# Fitting a nanobody to a helical patch on an ABC transporter ATPase

A helical surface that mixes polar and nonpolar side chains poses a chemical problem: a binder gains by covering the greasy groups, but pays for each polar group it takes from water and leaves without a partner. Here that surface belongs to an ABC transporter ATPase from Cytophagales, possibly a single domain of it, and the binder is a 122-residue nanobody.

Target sequence: MHVSFDQLPDTARLWVYQANRAFSPAEQQTLTVMLTQFCEQWAAHSQPLQASFRLVHDQFIVLAVDERYHAASGCSIDASVQVIRQLEQQLGISLLDRSQVAYLTDEGVQLVSLANAKALVTDGVIQPETPVFNNAVASLGDWRTSWEIPASQSWMKRFFASRSVV

Starting nanobody: EVQVVESGGGLVQPGGSLRLSCAASGFDFSDLLSAMGWYRQAPGNQHERVAIIKFFGFTKYPDSVKGRFTISRDNAKNTGYLQMNSLKSEDTAVYYCATEKYITPDEVEAYWGQGTQVTVSS

Predicted structure:
Amino acid sequence: MHVSFDQLPDTARLWVYQANRAFSPAEQQTLTVMLTQFCEQWAAHSQPLQASFRLVHDQFIVLAVDERYHAASGCSIDASVQVIRQLEQQLGISLLDRSQVAYLTDEGVQLVSLANAKALVTDGVIQPETPVFNNAVASLGDWRTSWEIPASQSWMKRFFASRSVV
Amino acid sequence: EVQVVESGGGLVQPGGSLRLSCAASGFDFSDLLSAMGWYRQAPGNQHERVAIIKFFGFTKYPDSVKGRFTISRDNAKNTGYLQMNSLKSEDTAVYYCATEKYITPDEVEAYWGQGTQVTVSS
Repeated sequence: MHVSFDQLPDTARLWVYQANRAFSPAEQQTLTVMLTQFCEQWAAHSQPLQASFRLVHDQFIVLAVDERYHAASGCSIDASVQVIRQLEQQLGISLLDRSQVAYLTDEGVQLVSLANAKALVTDGVIQPETPVFNNAVASLGDWRTSWEIPASQSWMKRFFASRSVV
Repeated sequence: EVQVVESGGGLVQPGGSLRLSCAASGFDFSDLLSAMGWYRQAPGNQHERVAIIKFFGFTKYPDSVKGRFTISRDNAKNTGYLQMNSLKSEDTAVYYCATEKYITPDEVEAYWGQGTQVTVSS
């Protein structure tokens, strides 16, 4: 059952999917139709799940379920992952690759491997206030407060301590 | 231009089976936003949707045909099907295929065939 994203509780369970590139406007419209219909039909043990989604920065899909009445099952979670895989195939994008770190610039979301992230800090590309994303957040409450955070407040904070020596 | 053609209708005895086909041209069933439905209309009645298949393969049937009718599609052949089993006299109607493309979650563009007659009588 598709519900308003803004009406979901902080306890809602959620998943963040990071795309390897930005969605075009046409792709955003396609994603909106498809994810709306999935949320309308999504169920666990024949019980409708109260679910919603959001597209963020034209590059993230956020899927959320209100589990206060009916919890998602392993099969229902597998169904959501299969929808994401179908989107990957049809749009020619990656949504399940977790090897890239995202940061936000005036030009939008940029991706870098973990191995290269320190160099971007050293070169001043990623600054202490640069937003980065913790895609491992598992509740909507944590997503609202801790998903998009300054790099200095993230796992990257150790890279900025070395910056002060210059 | 979109063209939709139904076939497979005919006369059948109660308890029998028929398989309807819906061949489309100018419409792409492999499109992520595509759906296909079967509708029927008996004389003097309104259209009744008897089956729909949406993207991701989700199907829906009214109680009047649930368990007896099965919708399917072959995207490679751009063709949809309605398998009708355990037919009853009240299933007698003109059956129409509609191909649908979603523009928004609430707005569809639909293309209809001319219909195929199904008659169930002893």

Every structure and every effect on binding described here comes from computation, not experiment. Numbering runs sequentially along each chain, with no antibody scheme, and residues are the nanobody's unless assigned to the target. Each round modifies the parent sequence, the best design up to that point.

## F56Y

Is F56Y, in CDR2, predicted to leave binding intact? No, it impairs it. The substitution adds a hydroxyl to an aromatic ring, but neither the start nor the variant can be placed reliably on the target, so contacts offer no explanation. F56 stays.

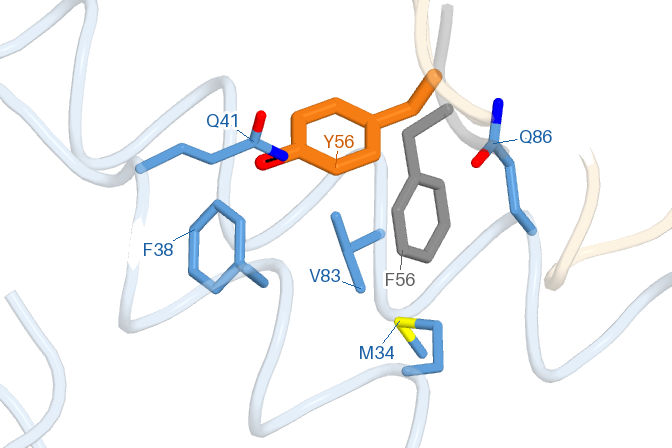
F56Y near target M34, F38, Q41, V83 and Q86, with the old side chain gray, the new one orange and target residues blue. These views use one predicted model apiece and draw its polar contacts as dashes; the text goes by what most predictions agree on, which may be fewer bonds.

## P105G

Is the P105G variant expected to bind the target worse? Yes, worse. Glycine frees a CDR3 backbone that proline restrains, which may make the loop costlier to order, though neither version has a dependable pose to support this. P105 stays.

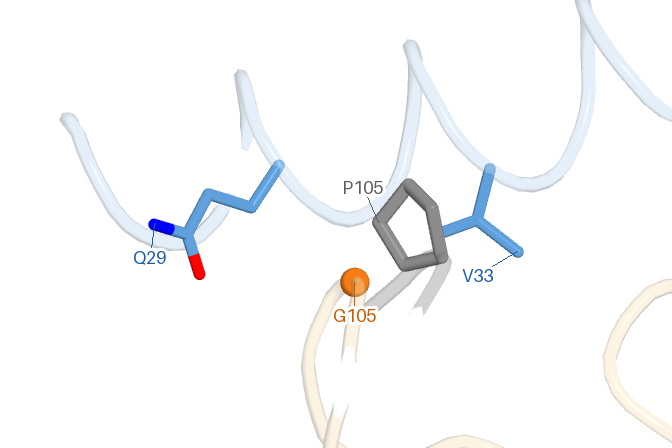
P105G near target Q29 and V33, with the old binder laid onto the new pose.

## F55G, G57F and Y102W

Do F55G, G57F and Y102W together improve or worsen predicted binding? They worsen it. A phenyl ring moves along CDR2 while a CDR3 ring grows. The binding geometry remains uncertain, and no single substitution can be blamed. The start remains the parent sequence.

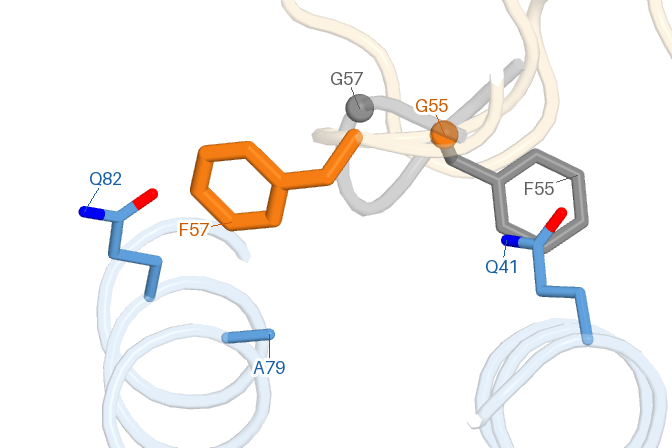
F55G and G57F near target Q41, A79 and Q82, with the old binder laid onto the new pose.

## T59L and K60D

Do T59L and K60D impair binding? No, they are predicted to improve it. A well-defined pose emerges, in which L59 only grazes target Q41 and D60 makes no lasting contact.

Such sparse contacts do not explain the gain. Replacing a branched polar residue with leucine, or reversing the adjacent charge, may change how CDR2 sits. Both substitutions are carried forward.

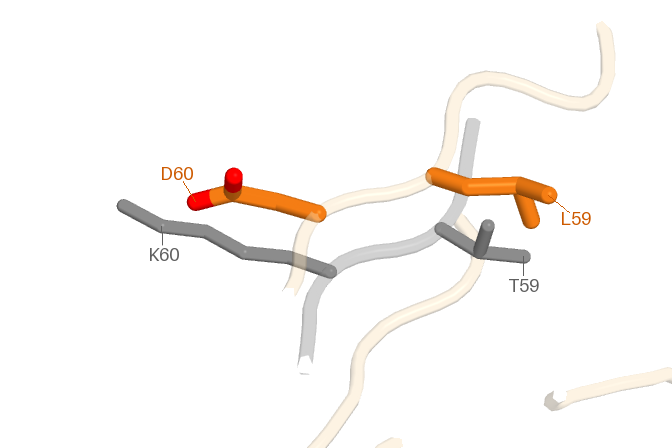
T59L and K60D, with no target residue near enough to draw.

## I103L

Is I103L a gain, a loss or a wash? A predicted wash. Either residue at this CDR3 position hydrogen-bonds to target Q29 through backbone, which may be why swapping isomers matters little. Y102 gains packing against target Q37 without evident benefit, and the parent sequence keeps I103.

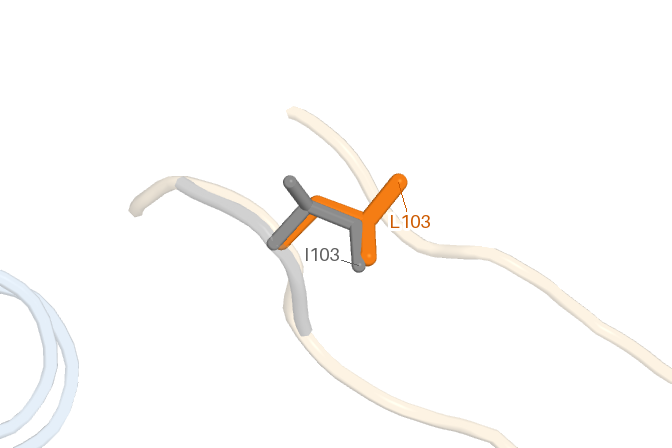
I103L, with no target residue near enough to draw.

## L59T, D60K and V108P

Would a variant with L59T, D60K and V108P bind less well than the parent sequence? Yes, far less well, by prediction. The defined pose disappears, although L59 only brushes target Q41 beforehand and neither D60 nor V108 holds a contact. Restoring the original CDR2 pair plausibly undoes the earlier gain, but a new proline in CDR3 could also contribute. None is kept.

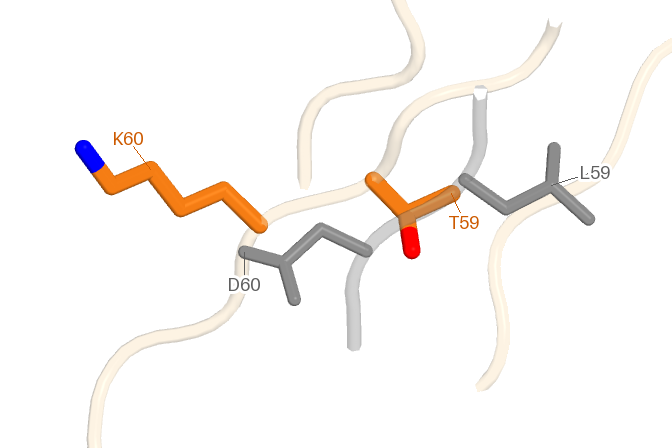
L59T and D60K, with no target residue near enough to draw.

## L33I

Does L33I leave modelled binding intact? No, it impairs it severely. L33, in CDR1, rests against target T30, V33 and M34, whereas the isoleucine variant has no reliable placement.

The two side chains match in size and are similarly greasy, so shape is the likely cause. Branching next to the backbone may crowd the target helix or distort the loop. L33 stays.

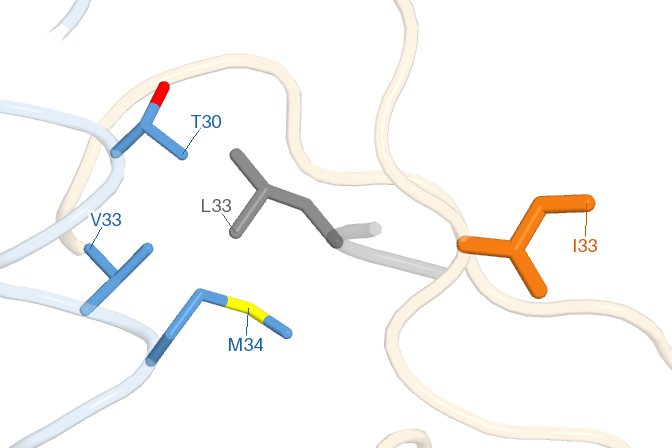
L33I with target T30, V33 and M34.

## F55P

Is the F55P variant expected to bind worse? Yes, worse. The F55 ring in CDR2 covers target V33, M34 and Q37, while proline merely skims target Q41. K54 also loses its hydrogen bond to target Q37, and L32 and L33 leave target T30.

New packing by L32, F56 and Y102, on target Q86, F38 and Q37 respectively, apparently cannot make up for the missing ring and constrained backbone. F55 stays.

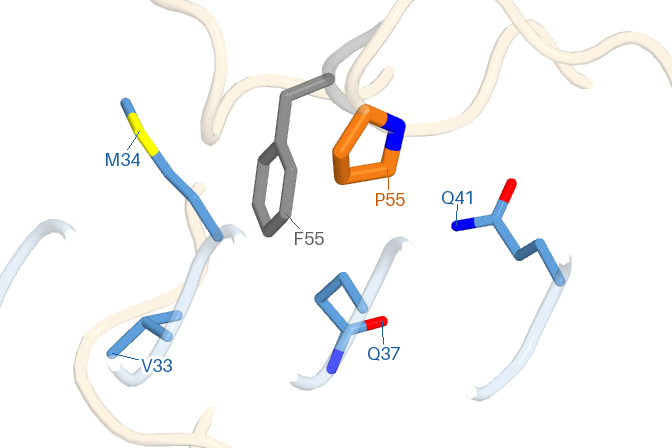
F55P with target V33, M34, Q37 and Q41.

## F58L

Does F58L improve or worsen computed binding? It improves it. Phenylalanine at this CDR2 position lies against target F38 and Q41, and leucine keeps both while adding target Q37. K54 and the L59 backbone gain hydrogen bonds to target Q41, and F56 reaches target F38, though L32 loses target M34.

The smaller, still nonpolar side chain may let the loop settle where its polar groups can pair with the glutamine amide. L58 joins the parent sequence.

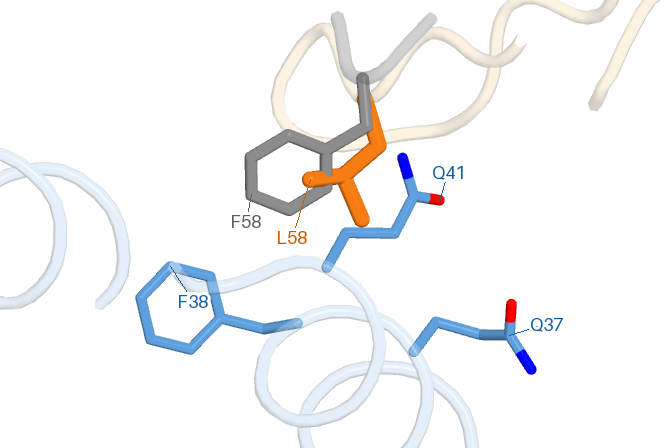
F58L with target Q37, F38 and Q41.

## F55L, F56L and I103V

Do F55L, F56L and I103V impair binding? Yes, predicted binding falls sharply. Position 55 loses target V33 and M34, retaining Q37, and position 56 loses target Q86 and L87. K54's hydrogen bonds to target Q37 and Q41 vanish, as does L58's packing on the former.

V103 makes a backbone hydrogen bond to target Q29 and L32 regains target M34, but shrinking adjacent rings together may leave CDR2 poorly seated. The individual effects are not separated, and all three are dropped.

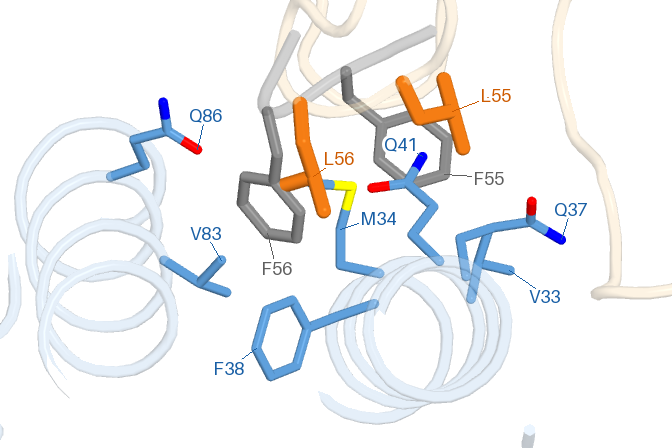
F56L and F55L with target V33, M34, Q37, F38, Q41, V83 and Q86.

## L32K, L58T and Y102N

Are L32K, L58T and Y102N a gain, a loss or a wash? A large predicted loss. In the parent sequence, L32 meets target Q90, L58 meets target Q37, F38 and Q41, and Y102 meets target V33 and Q37. The variant has no trustworthy pose. Putting charged or small polar groups at packing positions in all three loops probably removes too much nonpolar surface. None is kept.

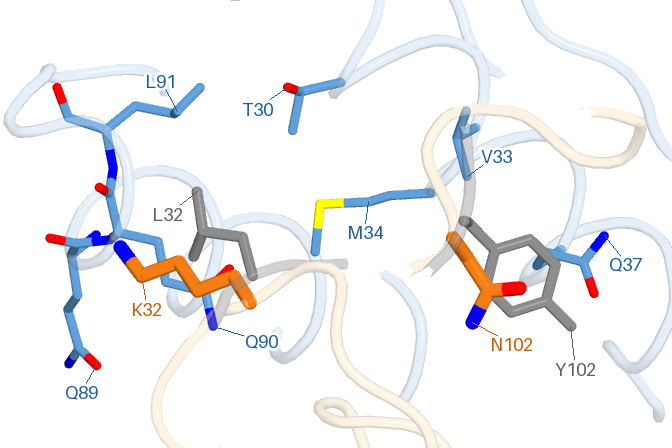
L32K and Y102N near target T30, V33, M34, Q37 and Q90, with the variant laid onto the earlier design's pose.

## F56W and P105Q

Would a variant with F56W and P105Q bind less well than the parent sequence? Yes, it is predicted to bind far less well. F56 nestles among target M34, F38, V83, Q86 and L87, while P105 lies on target T32, V33 and T36 and makes a backbone hydrogen bond to target Q37.

No clear pose survives. Tryptophan may overfill its space, glutamine may loosen CDR3, or both. Neither is kept.

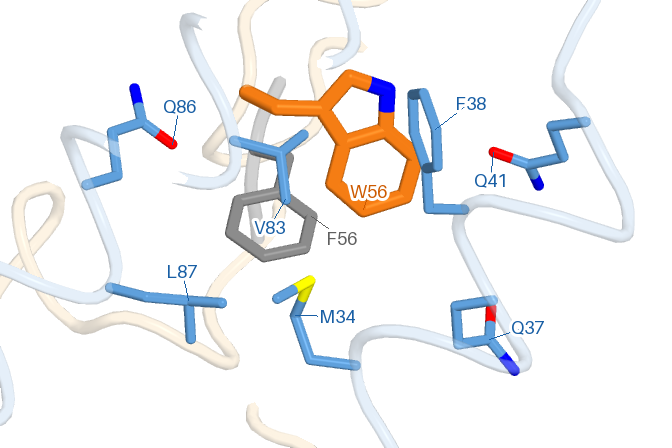
F56W with target M34, Q37, F38, Q41, V83, Q86 and L87.

## K54S and Y102W

Do K54S and Y102W leave predicted binding intact? No, they impair it greatly, and the pose becomes uncertain. Serine is probably too short to reproduce K54's hydrogen bonds from CDR2 to target Q37 and Q41. Tryptophan may also fit poorly where Y102 meets target V33 and Q37. Either could account for the loss, and the parent sequence stands.

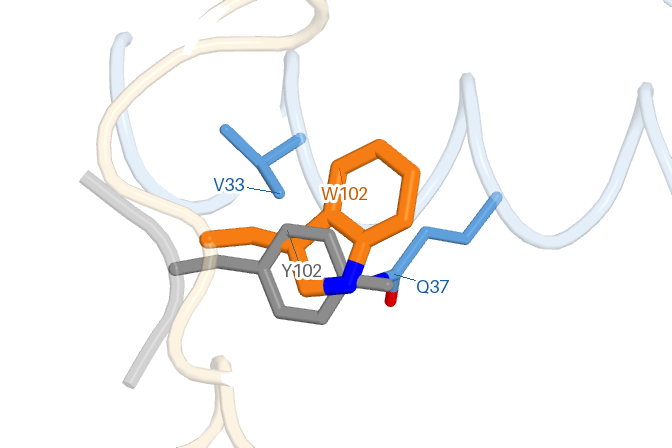
Y102W with target V33 and Q37.

## F55L and L58N

Is the variant with F55L and L58N expected to bind worse? Yes, much worse. L55 gives up target V33 and M34, and N58 gives up target Q37 and F38. Both form hydrogen bonds to target Q41, L55 through backbone, but K54 loses its bonds to both target glutamines, and the contacts of L32 and F56 shift.

The new polar contacts seem a poor exchange for the lost packing and lysine bonds. Neither substitution is kept.

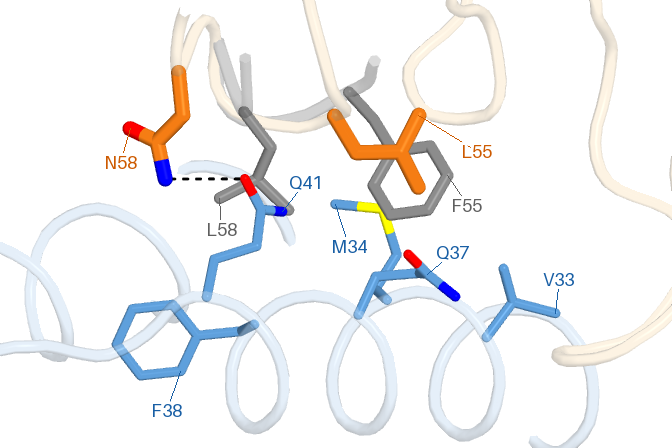
F55L and L58N with target V33, M34, Q37, F38 and Q41.

## L59G

Does L59G improve or worsen modelled binding? It worsens it greatly. L59's backbone hydrogen bond to target Q41 disappears, K54 trades its hydrogen bonds for simple packing on target Q37, and F55 loses target V33. New CDR1 contacts with target M34 and Q90 do not compensate.

Glycine has the backbone atoms needed for the same bond, so its flexibility is a likely culprit: leucine may help hold CDR2 in shape. L59 stays.

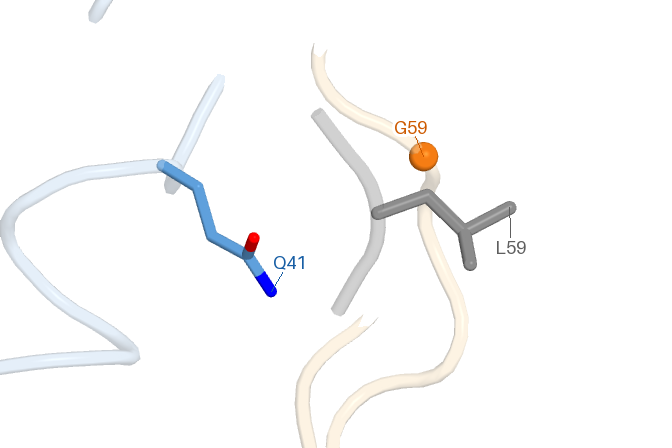
L59G with target Q41.

## L58F, L59T and D60S

Do L58F, L59T and D60S impair binding? Yes, heavily, according to the prediction. In the parent sequence this stretch converges on target Q41, through L58's packing, L59's backbone bond and a faint touch from D60. The variant cannot be placed with confidence. The loss fits the earlier gains in this stretch, without showing which position matters most. None is kept.

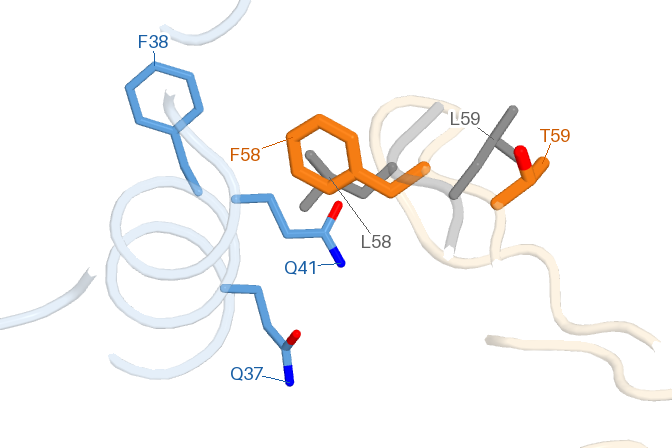
L58F and L59T with target Q37, F38 and Q41.

## F56L

Is F56L alone a gain, a loss or a wash? A predicted gain. Leucine retains target M34, V83 and L87 but loses target F38 and Q86, and L58 stops packing on target Q41.

These losses do not explain the improvement, though leucine may sit comfortably among the nonpolar side chains that remain. The result suggests that the earlier setback with F55L and I103V arises from those partners or from the combination. L56 is carried forward.

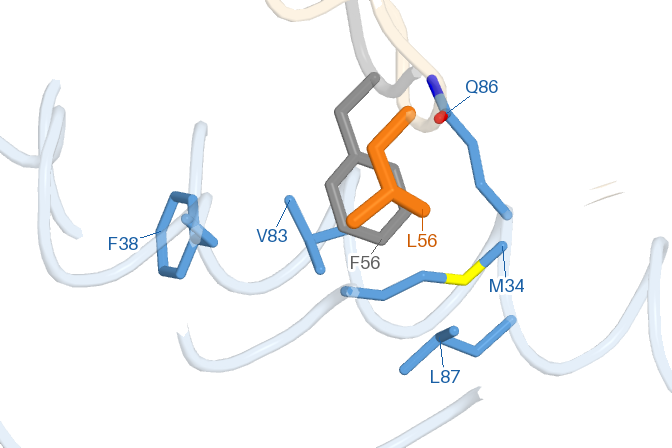
F56L with target M34, F38, V83, Q86 and L87.

## L56F, E100L and Y102F

Would a variant with L56F, E100L and Y102F bind less well than the parent sequence? No, it is predicted to bind better. F56 recovers target F38 and Q86, L58 again packs on target Q41, and P105 gains a backbone hydrogen bond to target Q37. In CDR3, F102 covers target V33 and Q37 as tyrosine does, while position 100 has no steady contact either way.

Since L56F merely reverses a favorable step, the benefit plausibly involves the CDR3 pair. Shedding a hydroxyl may ease burial, and removing a charge may alter the loop, but neither is tested alone. All three are kept.

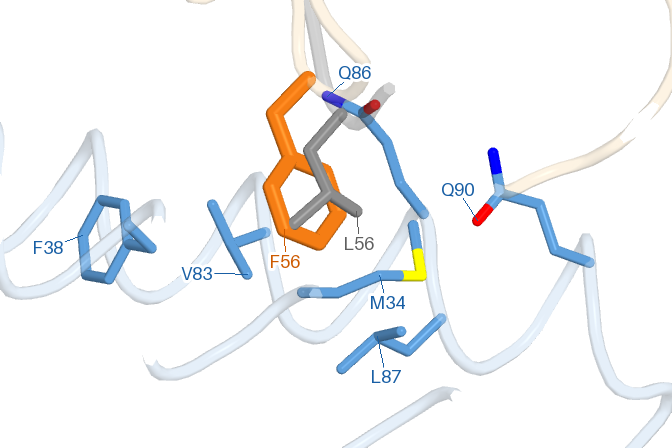
L56F with target M34, F38, V83, Q86, L87 and Q90.

## The resulting nanobody

The best design overall carries F58L, T59L, K60D, E100L and Y102F. It is predicted to bind far better than the start, with a confidently modelled interface.

Final sequence: EVQVVESGGGLVQPGGSLRLSCAASGFDFSDLLSAMGWYRQAPGNQHERVAIIKFFGLLDYPDSVKGRFTISRDNAKNTGYLQMNSLKSEDTAVYYCATLKFITPDEVEAYWGQGTQVTVSS

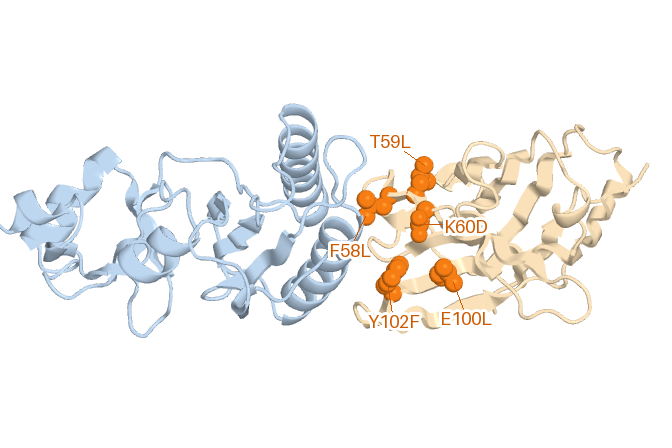
The whole final complex, with the target pale blue, the binder pale orange and side chains that differ from the start as orange spheres.

## What this target wants

The predictions favor nonpolar side chains fitted around target V33, M34 and F38. CDR1 supplies L32 and the shape-sensitive L33. CDR2 does best with phenylalanine at 55, phenylalanine or leucine at 56 reaching toward target V83 and L87, and leucine at 58. CDR3 adds a six-membered aromatic ring at 102 and proline at 105.

They also favor hydrogen-bond partners for target Q37 and Q41, provided by K54 and by backbone bonds at 59 and 105. L59 and D60 are favored as a pair, perhaps because they shape the loop.

The predictions argue against isoleucine at 33, proline at 55 and glycine at 59, and, in the poorly placed starting design, against tyrosine at 56 and glycine at 105. Leucine at 55, serine at 54, tryptophan at 56 or 102, and charged or small polar replacements at 32, 58 and 102 also fare badly, though all are tested only in combination.